A surface that mixes exposed aromatic rings with acidic and basic side chains poses a double problem: a binder must cover the nonpolar groups while replacing the water that it strips from the polar ones. Here such a site, on the protein with UniProt accession A3DCH1, was the target for a 119-residue nanobody. All structures and binding outcomes described here were computed rather than measured.

Target sequence: NDLLYERTFDEGLCFPWHTCEDSGGKCDFAVVDVPGEPGNKAFRLTVIDKGQNKWSVQMRHRGITLEQGHTYTVRFTIWSDKSCRVYAKIGQMGEPYTEYWNNNWNPFNLTPGQKLTVEQNFTMNYPTDDTCEFTFHLGGELAAGTPYYVYLDDVSLYDP

Starting nanobody: QLQLVESGGGLVQPGGSLRLSCEASGFTFSSYSMSWYRQAPGKQRELVAFISSGGSTNYADSVKGRFTISRDNAKNTVYLQMNSLRPEDTAIYYCAKDRGTPWGTEDYWGKGTPVTVSS

Folding the sequences together gives this model.
């Protein structure tokens, strides 16, 4: 049972994935064909201005409920045409902004021409929370020289 | 200072149309993405439509083809044109502006405009 509504983008759809622009950050998005992979599409974020802060540019999926005691599998494939970092997390979309998964507070490094596939488990040890989002922060010091692309594909938040 | 004021809601028959407006003030409207959410009684608030600062849009499957989000940066206004309305579209509709924080996102919400679709 997967908690994400849109995972593969292969039908050309990306809802509810959307973006956030703040503190000078500017970005846009599209669903695009993956070169050399017929029939495969990905969510492409265009980072236009990195803004001042890590959170100034985001791509995210809201509408997530995490149930206490459940162990989830987080999977995604992410890549970029430039060397940059991405801070990924699953947590509350409002105060107090608790982060339930965040790769132990470590951003991921993206290397041009290389897709990164991430798969990790985490257990929800907090009370059940229906205010969660899966978000990728890409602004500020995380960013490369703008403009550039970041692609997301095959993203999953699985509850066995 | 920051204000989002929704208007245009009301009572409408199935198959009818409404146009919601959200007038924004207190920030540089053209620099931010805007969203419409809705909340039906007993349900969680859900994203309905999204528009980026550059005009790219995204819609929930339940409204795609029937609803259109648009923005007029000169008027600091975001719109939701709702056509072919159904009883399940009954909800309070909220205009929202996002900004990021170190921990997540802050949403700024209007007070909402109620939409009732019934015969």
């Amino acid at each position: 049972n997967d908690l994400l509504y849109e995972r593969t983008f292969d039908e050309g759809l990306c809802f509810p994935w959307h973006t956030c622009e703040d503190s000078g950050g500017k970005c846009d998005f599209a669903v695009v064909d993956v070169p050399g992979e017929p029939g495969n599409k990905a969510f492409r974020l265009t980072v236009i201005d990195k803004g001042q802060n890590k959170w100034s540019v985001q791509m995210r999926h809201r509408g997530i409920t995490l149930e206490q005691g459940h162990t989830y599998t987080v999977r995604f494939t992410i890549w970029s045409d430039k060397s940059c970092r991405v801070y990924a997390k699953i947590g509350q979309m409002g105060e107090p902004y608790t982060e339930y998964w965040n790769n132990n507070w470590n951003p991921f490094n993206l290397t041009p021409g290389q897709k990164l596939t991430v798969e990790q488990n985490f257990t929800m040890n907090y009370p059940t929370d229906d205010t969660c989002e899966f978000t990728f922060h890409l602004g500020g010091e995380l960013a490369a020289g703008t403009p550039y692309y970041v692609y997301l594909d095959d993203v999953s938040l699985y509850d066995p | 200072q920051l204000q989002l004021v929704e208007s245009g809601g009301g009572l409408v028959q199935p198959g009818g149309s409404l146009r919601l407006s959200c007038e924004a003030s207190g920030f540089t409207f053209s620099s931010y993405s805007m969203s419409w959410y809705r909340q039906a009684p007993g349900k969680q608030r859900e994203l309905v439509a999204f528009i980026s600062s550059g005009g790219s849009t995204n819609y929930a499957d339940s409204v795609k083809g029937r609803f259109t989000i648009s923005r007029d940066n000169a008027k600091n206004t975001v719109y939701l044109q709702m056509n072919s309305l159904r009883p399940e579209d009954t909800a309070i509709y909220y205009c929202a502006k996002d900004r990021g924080t170190p921990w997540g996102t802050e949403d700024y919400w209007g007070k909402g405009t109620p939409v009732t679709v019934s015969s």

Residues are numbered sequentially along each chain, without an antibody scheme. Each round modified the best nanobody so far, called the parent.

## Round 1

P102I, W103I and E106Y were made in CDR3 of the starting design, which had no reliable pose from which to read contacts. The set was predicted to be harmful and was discarded. The variant could not be placed reliably either, leaving the loss unexplained.

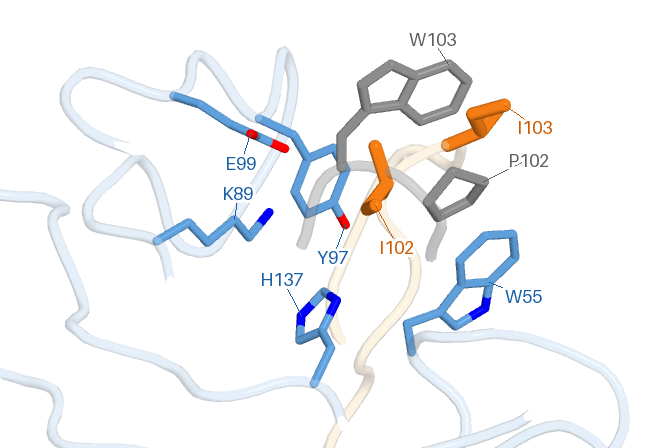
P102I and W103I near target W55, Y97 and E99, with old side chains gray, new ones orange and target residues blue. The close-ups each come from a single predicted structure, whose polar contacts are dashed; some don't hold up in repeat predictions, and the text doesn't count them.

## Round 2

The starting design, its contacts still undefined, received S33A in CDR1, D61Y in the framework and T105S in CDR3. A predicted gain made this variant the parent.

A defined pose emerged, with Y61 against target L13, A33 grazing target E21, and S105 lacking a consistent partner. The nonpolar contact at 61 may have helped, but no substitution was isolated.

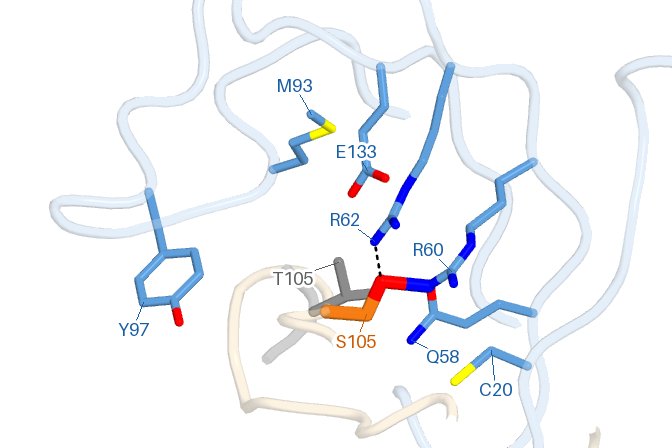
T105S with target Q58, R60, R62 and Y97.

## Round 3

N58T in CDR2 was paired with S105T. N58 had rested on target C14, F15 and F29 and hydrogen-bonded to the backbone of target F15 and W17; S105 had made no lasting contact. The pair was predicted to be harmless but no better, so the parent stayed.

T58 kept only the contacts with target F15 and F29, while T105 packed against target Q58 and hydrogen-bonded to target R60, R62 and E133. Lost and added contacts may have offset each other.

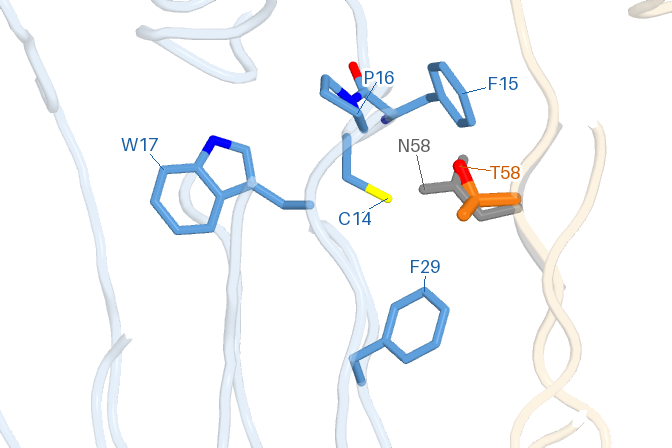
N58T beside target C14, F15, W17 and F29.

## Round 4

S31D and S35G in CDR1 accompanied D107E in CDR3. S31 had brushed target E21, S35 had lacked a regular partner, and D107 had formed a salt bridge with target R62. Predicted binding hardly moved, and the parent was retained.

D31 formed a salt bridge with target K26, G35 stayed unengaged, and the longer E107 added packing to the bridge with target R62. Exposed ion pairs often barely repay their desolvation, which may explain the flat result.

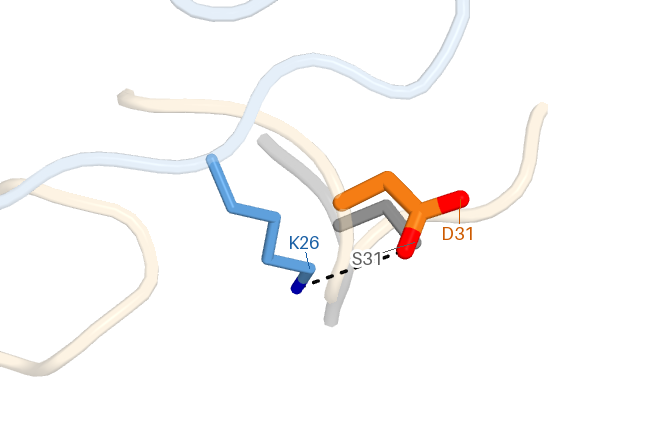
S31D and target K26.

## Round 5

G100T added a side chain to a CDR3 glycine that had lightly touched target C20, D22, W55 and Q58. The prediction was neutral, and the substitution was not kept.

T100 hydrogen-bonded to target D22 and S23, but binder N58 lost its packing on target F29. A small shift in pose may have cancelled the local benefit.

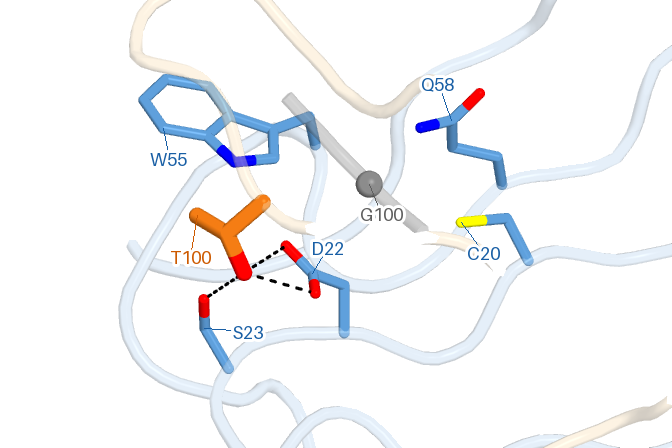
G100T among target C20, D22, S23, W55 and Q58.

## Round 6

Y61D, G100S, S105T and D107E were combined. Y61 had lain against target L13, G100 had skimmed the region around target D22, S105 had been unengaged, and D107 had paired with target R62. The result was a large predicted gain and a new parent.

D61 packed against and hydrogen-bonded to target Y5. S100 hydrogen-bonded to target D22 and S23, T105 leaned on target D22, and both T101 and the T105 backbone bonded to target Y97. E107 kept the salt bridge and added packing.

Because 61 and 105 had reverted, this design differed from the start only by S33A, G100S and D107E. S105T and D107E had each appeared in neutral sets, so the CDR3 residues may have worked cooperatively, although none could be credited alone.

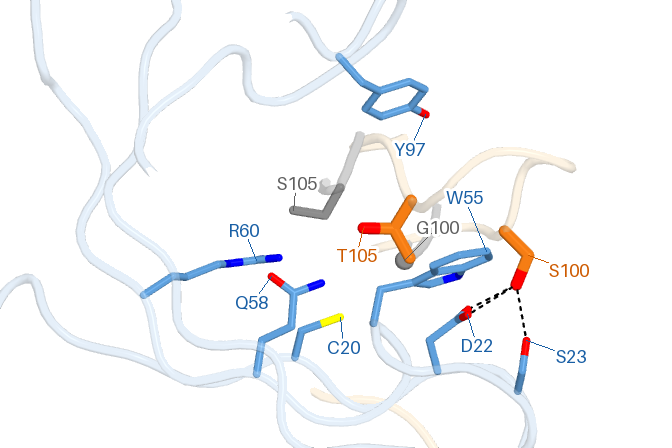
S105T and G100S with target D22, S23 and Y97.

## Round 7

The substitutions were S31D, A33S and N58S. S31 and A33 had only grazed target E21, whereas N58 had engaged target C14, F15, W17 and F29. A slight predicted loss left the parent in place.

D31 and S33 made marginal contacts, and S58 retained only packing on target F29. Losing the hold on target F15 and the neighboring backbone was a plausible cause.

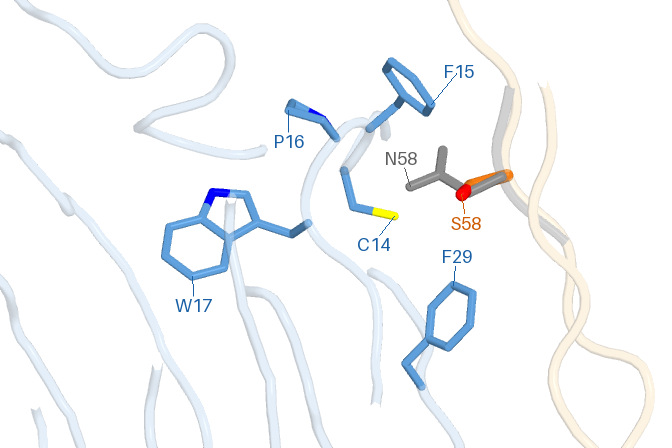
N58S beside target C14, F15, W17 and F29.

## Round 8

A33S was joined by G54Y in CDR2. A33 and G54 had made glancing contact with target E21 and D28, respectively. Neither gain nor loss was predicted, and the parent stood.

S33 hydrogen-bonded to target E21, and Y54 spread across target K26, C27, D28 and I48. These extra contacts did not explain the unchanged outcome.

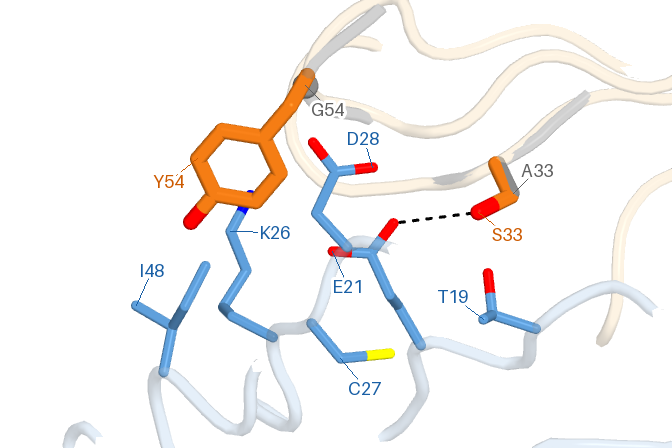
G54Y and A33S with target E21, K26, D28 and I48.

## Round 9

A33S was tested alone, adding a hydroxyl to a side chain that had just reached target E21. It was predicted to be harmless, without benefit, and was not adopted.

S33 again bonded to target E21, while binder S100 lost its bond to target S23. The new hydrogen bond may have been worth little more than those to water that it replaced.

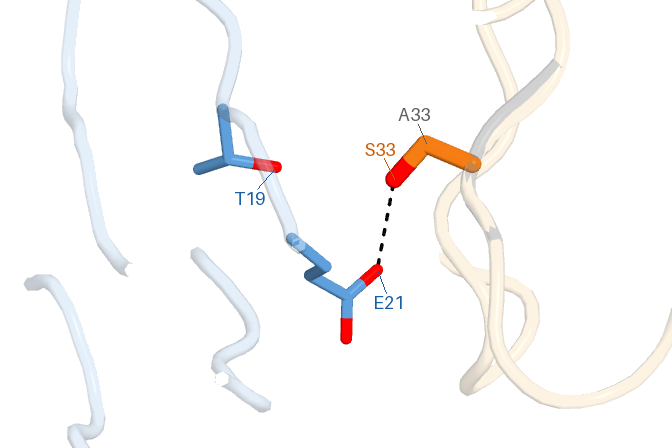
A33S beside target T19 and E21.

## Round 10

G54Y alone replaced the glycine that had brushed target D28. The variant was predicted to bind much like the parent, which was kept.

Y54 again covered target K26, C27, D28 and I48, a partly charged patch that perhaps offered a ring little reward. With both single substitutions neutral, round 8 was unlikely to have hidden opposing effects.

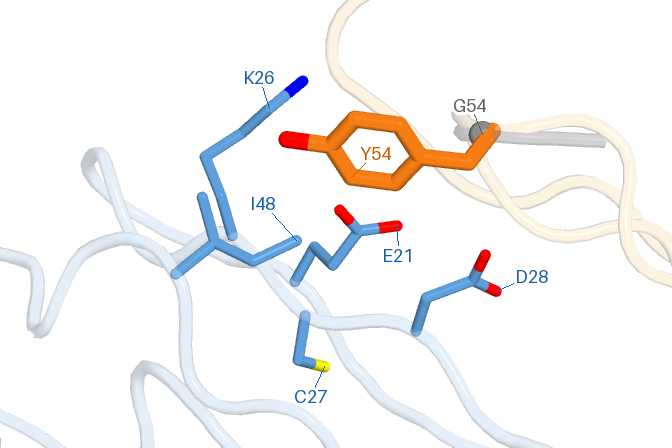
G54Y with target K26, C27, D28 and I48.

## Round 11

S31D was paired with N58T. S31 had skimmed target E21, and N58 had contacted target C14, F15, W17 and F29. Together they were predicted to be helpful and were carried forward.

D31 only grazed target E21, without the salt bridge of round 4. T58 packed against target F15 and F29 and bonded to the F15 backbone. Its methyl group, which serine lacks, may suit these rings. However, both substitutions had been in neutral sets on an earlier parent, and the contacts did not clearly account for the gain.

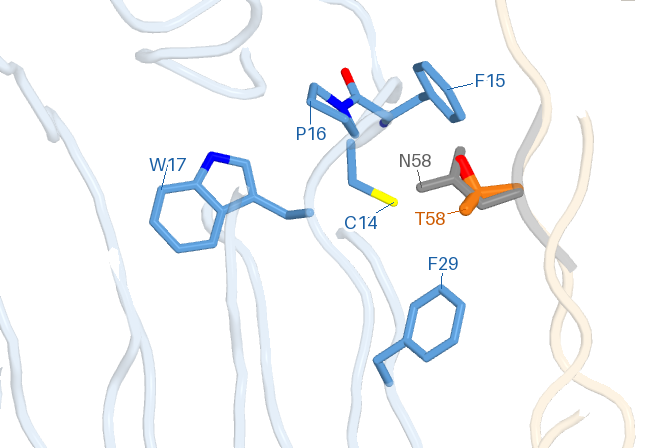
N58T with target F15, W17 and F29.

## Round 12

A33S, G54R and S100N were introduced together. A33 and G54 had lightly touched target E21 and D28, and S100 had hydrogen-bonded to target D22 and S23. The predicted loss was large, and the set was dropped.

No reliable pose remained. Since A33S alone had been neutral, the likelier causes were the long, charged R54, a poor fit of N100, or both. Bulk alone at 54 seemed an insufficient explanation, as tyrosine had been tolerated.

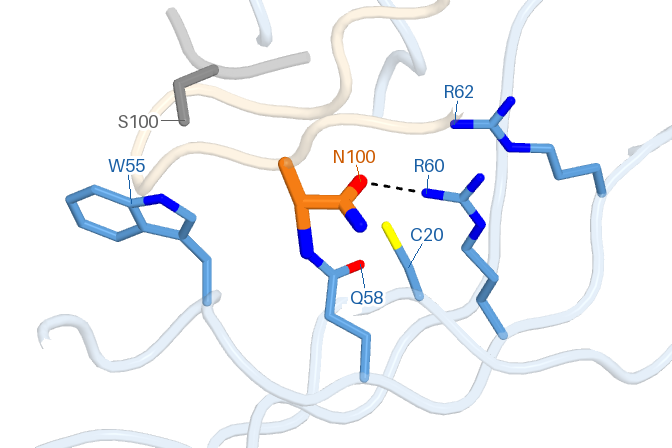
S100N, with the old binder overlaid on the new pose, near target C20, W55, Q58 and R60.

## Round 13

A33S and S35G were combined with F50W in CDR2. A33 had grazed target E21, S35 had been unengaged, and F50 had rested on target H18, T19 and F29. This set was predicted to be very harmful and was rejected.

S33 bonded to target E21, and G35 found no partner. W50 kept contact with target H18 and T19 and bonded to the T19 backbone, but lost target F29. The larger ring may have fitted poorly, though G35 could also have loosened the fold.

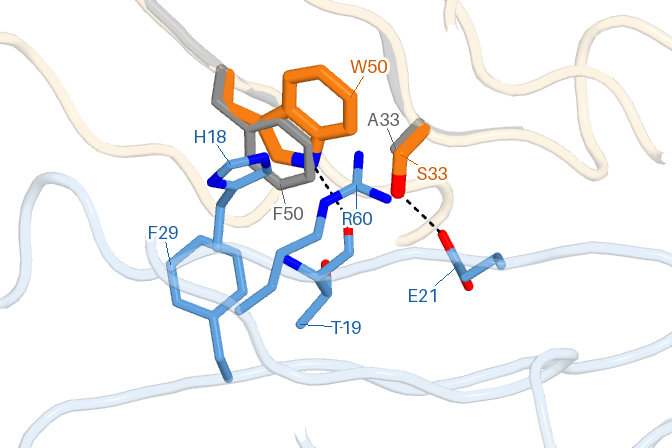
F50W and A33S with target H18, T19, E21 and F29.

## Round 14

A33S was paired with R99T in CDR3. A33 and R99 had scarcely touched target E21 and D22, respectively. A predicted loss followed, and the parent remained.

S33 bonded to target E21, while T99 still only brushed target D22. The neutrality of A33S alone pointed to R99T, but the contacts gave no reason; arginine may have supported the loop or complemented nearby acidic residues.

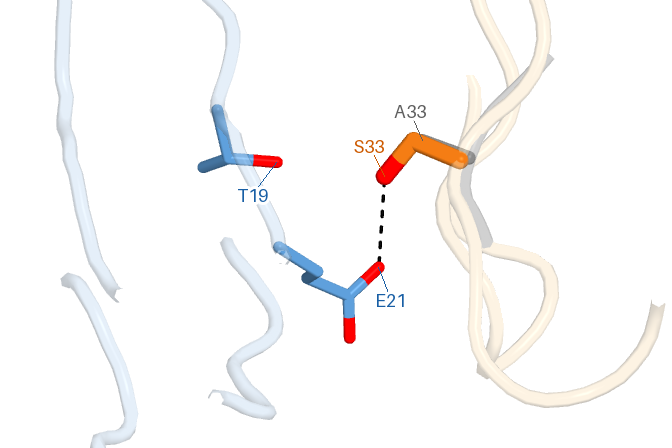
A33S near target T19 and E21.

## Final design

The best design came from round 11 and carried S31D, S33A, N58T, G100S and D107E. It showed a large predicted gain over the start, with a confidently modelled interface.

Final nanobody: QLQLVESGGGLVQPGGSLRLSCEASGFTFSDYAMSWYRQAPGKQRELVAFISSGGSTTYADSVKGRFTISRDNAKNTVYLQMNSLRPEDTAIYYCAKDRSTPWGTEEYWGKGTPVTVSS

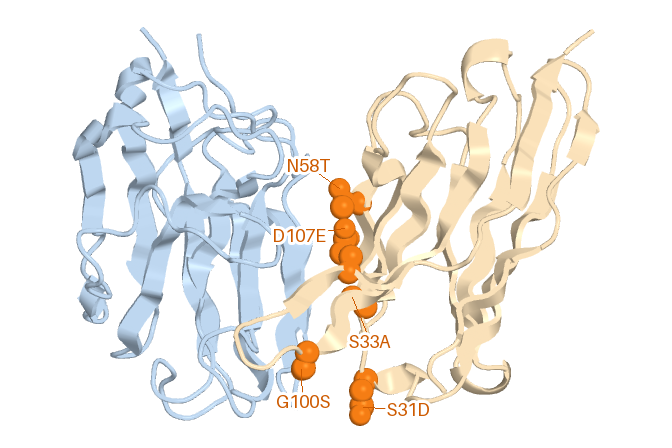
The final complex, with the target pale blue, the binder pale orange and side chains that differ from the start as orange spheres.

## What the predictions favored

On the aromatic side of the site, the predictions favored binder F50 against target H18, T19 and F29, threonine at 58 against target F15 and F29, and framework L47 and A60 on target F15. Small hydroxyl residues served the nearby acids: S52 and S56 bonded to target D28, and S53 to target E21. Polar framework residues Q44 and D61 reached target D130 and Y5.

In CDR3, the favored arrangement paired acidic D98 and E107 with target R60 and R62, placed a small hydroxyl at 100 beside target D22 and S23, and gathered T101, W103 and T105 around target Y97.

The predictions argued against R99T and, with less certain attribution, the sets containing F50W, G54R with S100N, isoleucines at 102 and 103, or, mildly, N58S. Extra contacts from S33 or Y54 brought no predicted benefit, so preserving the aromatic packing and the polar CDR3 network appeared more useful than enlarging the interface.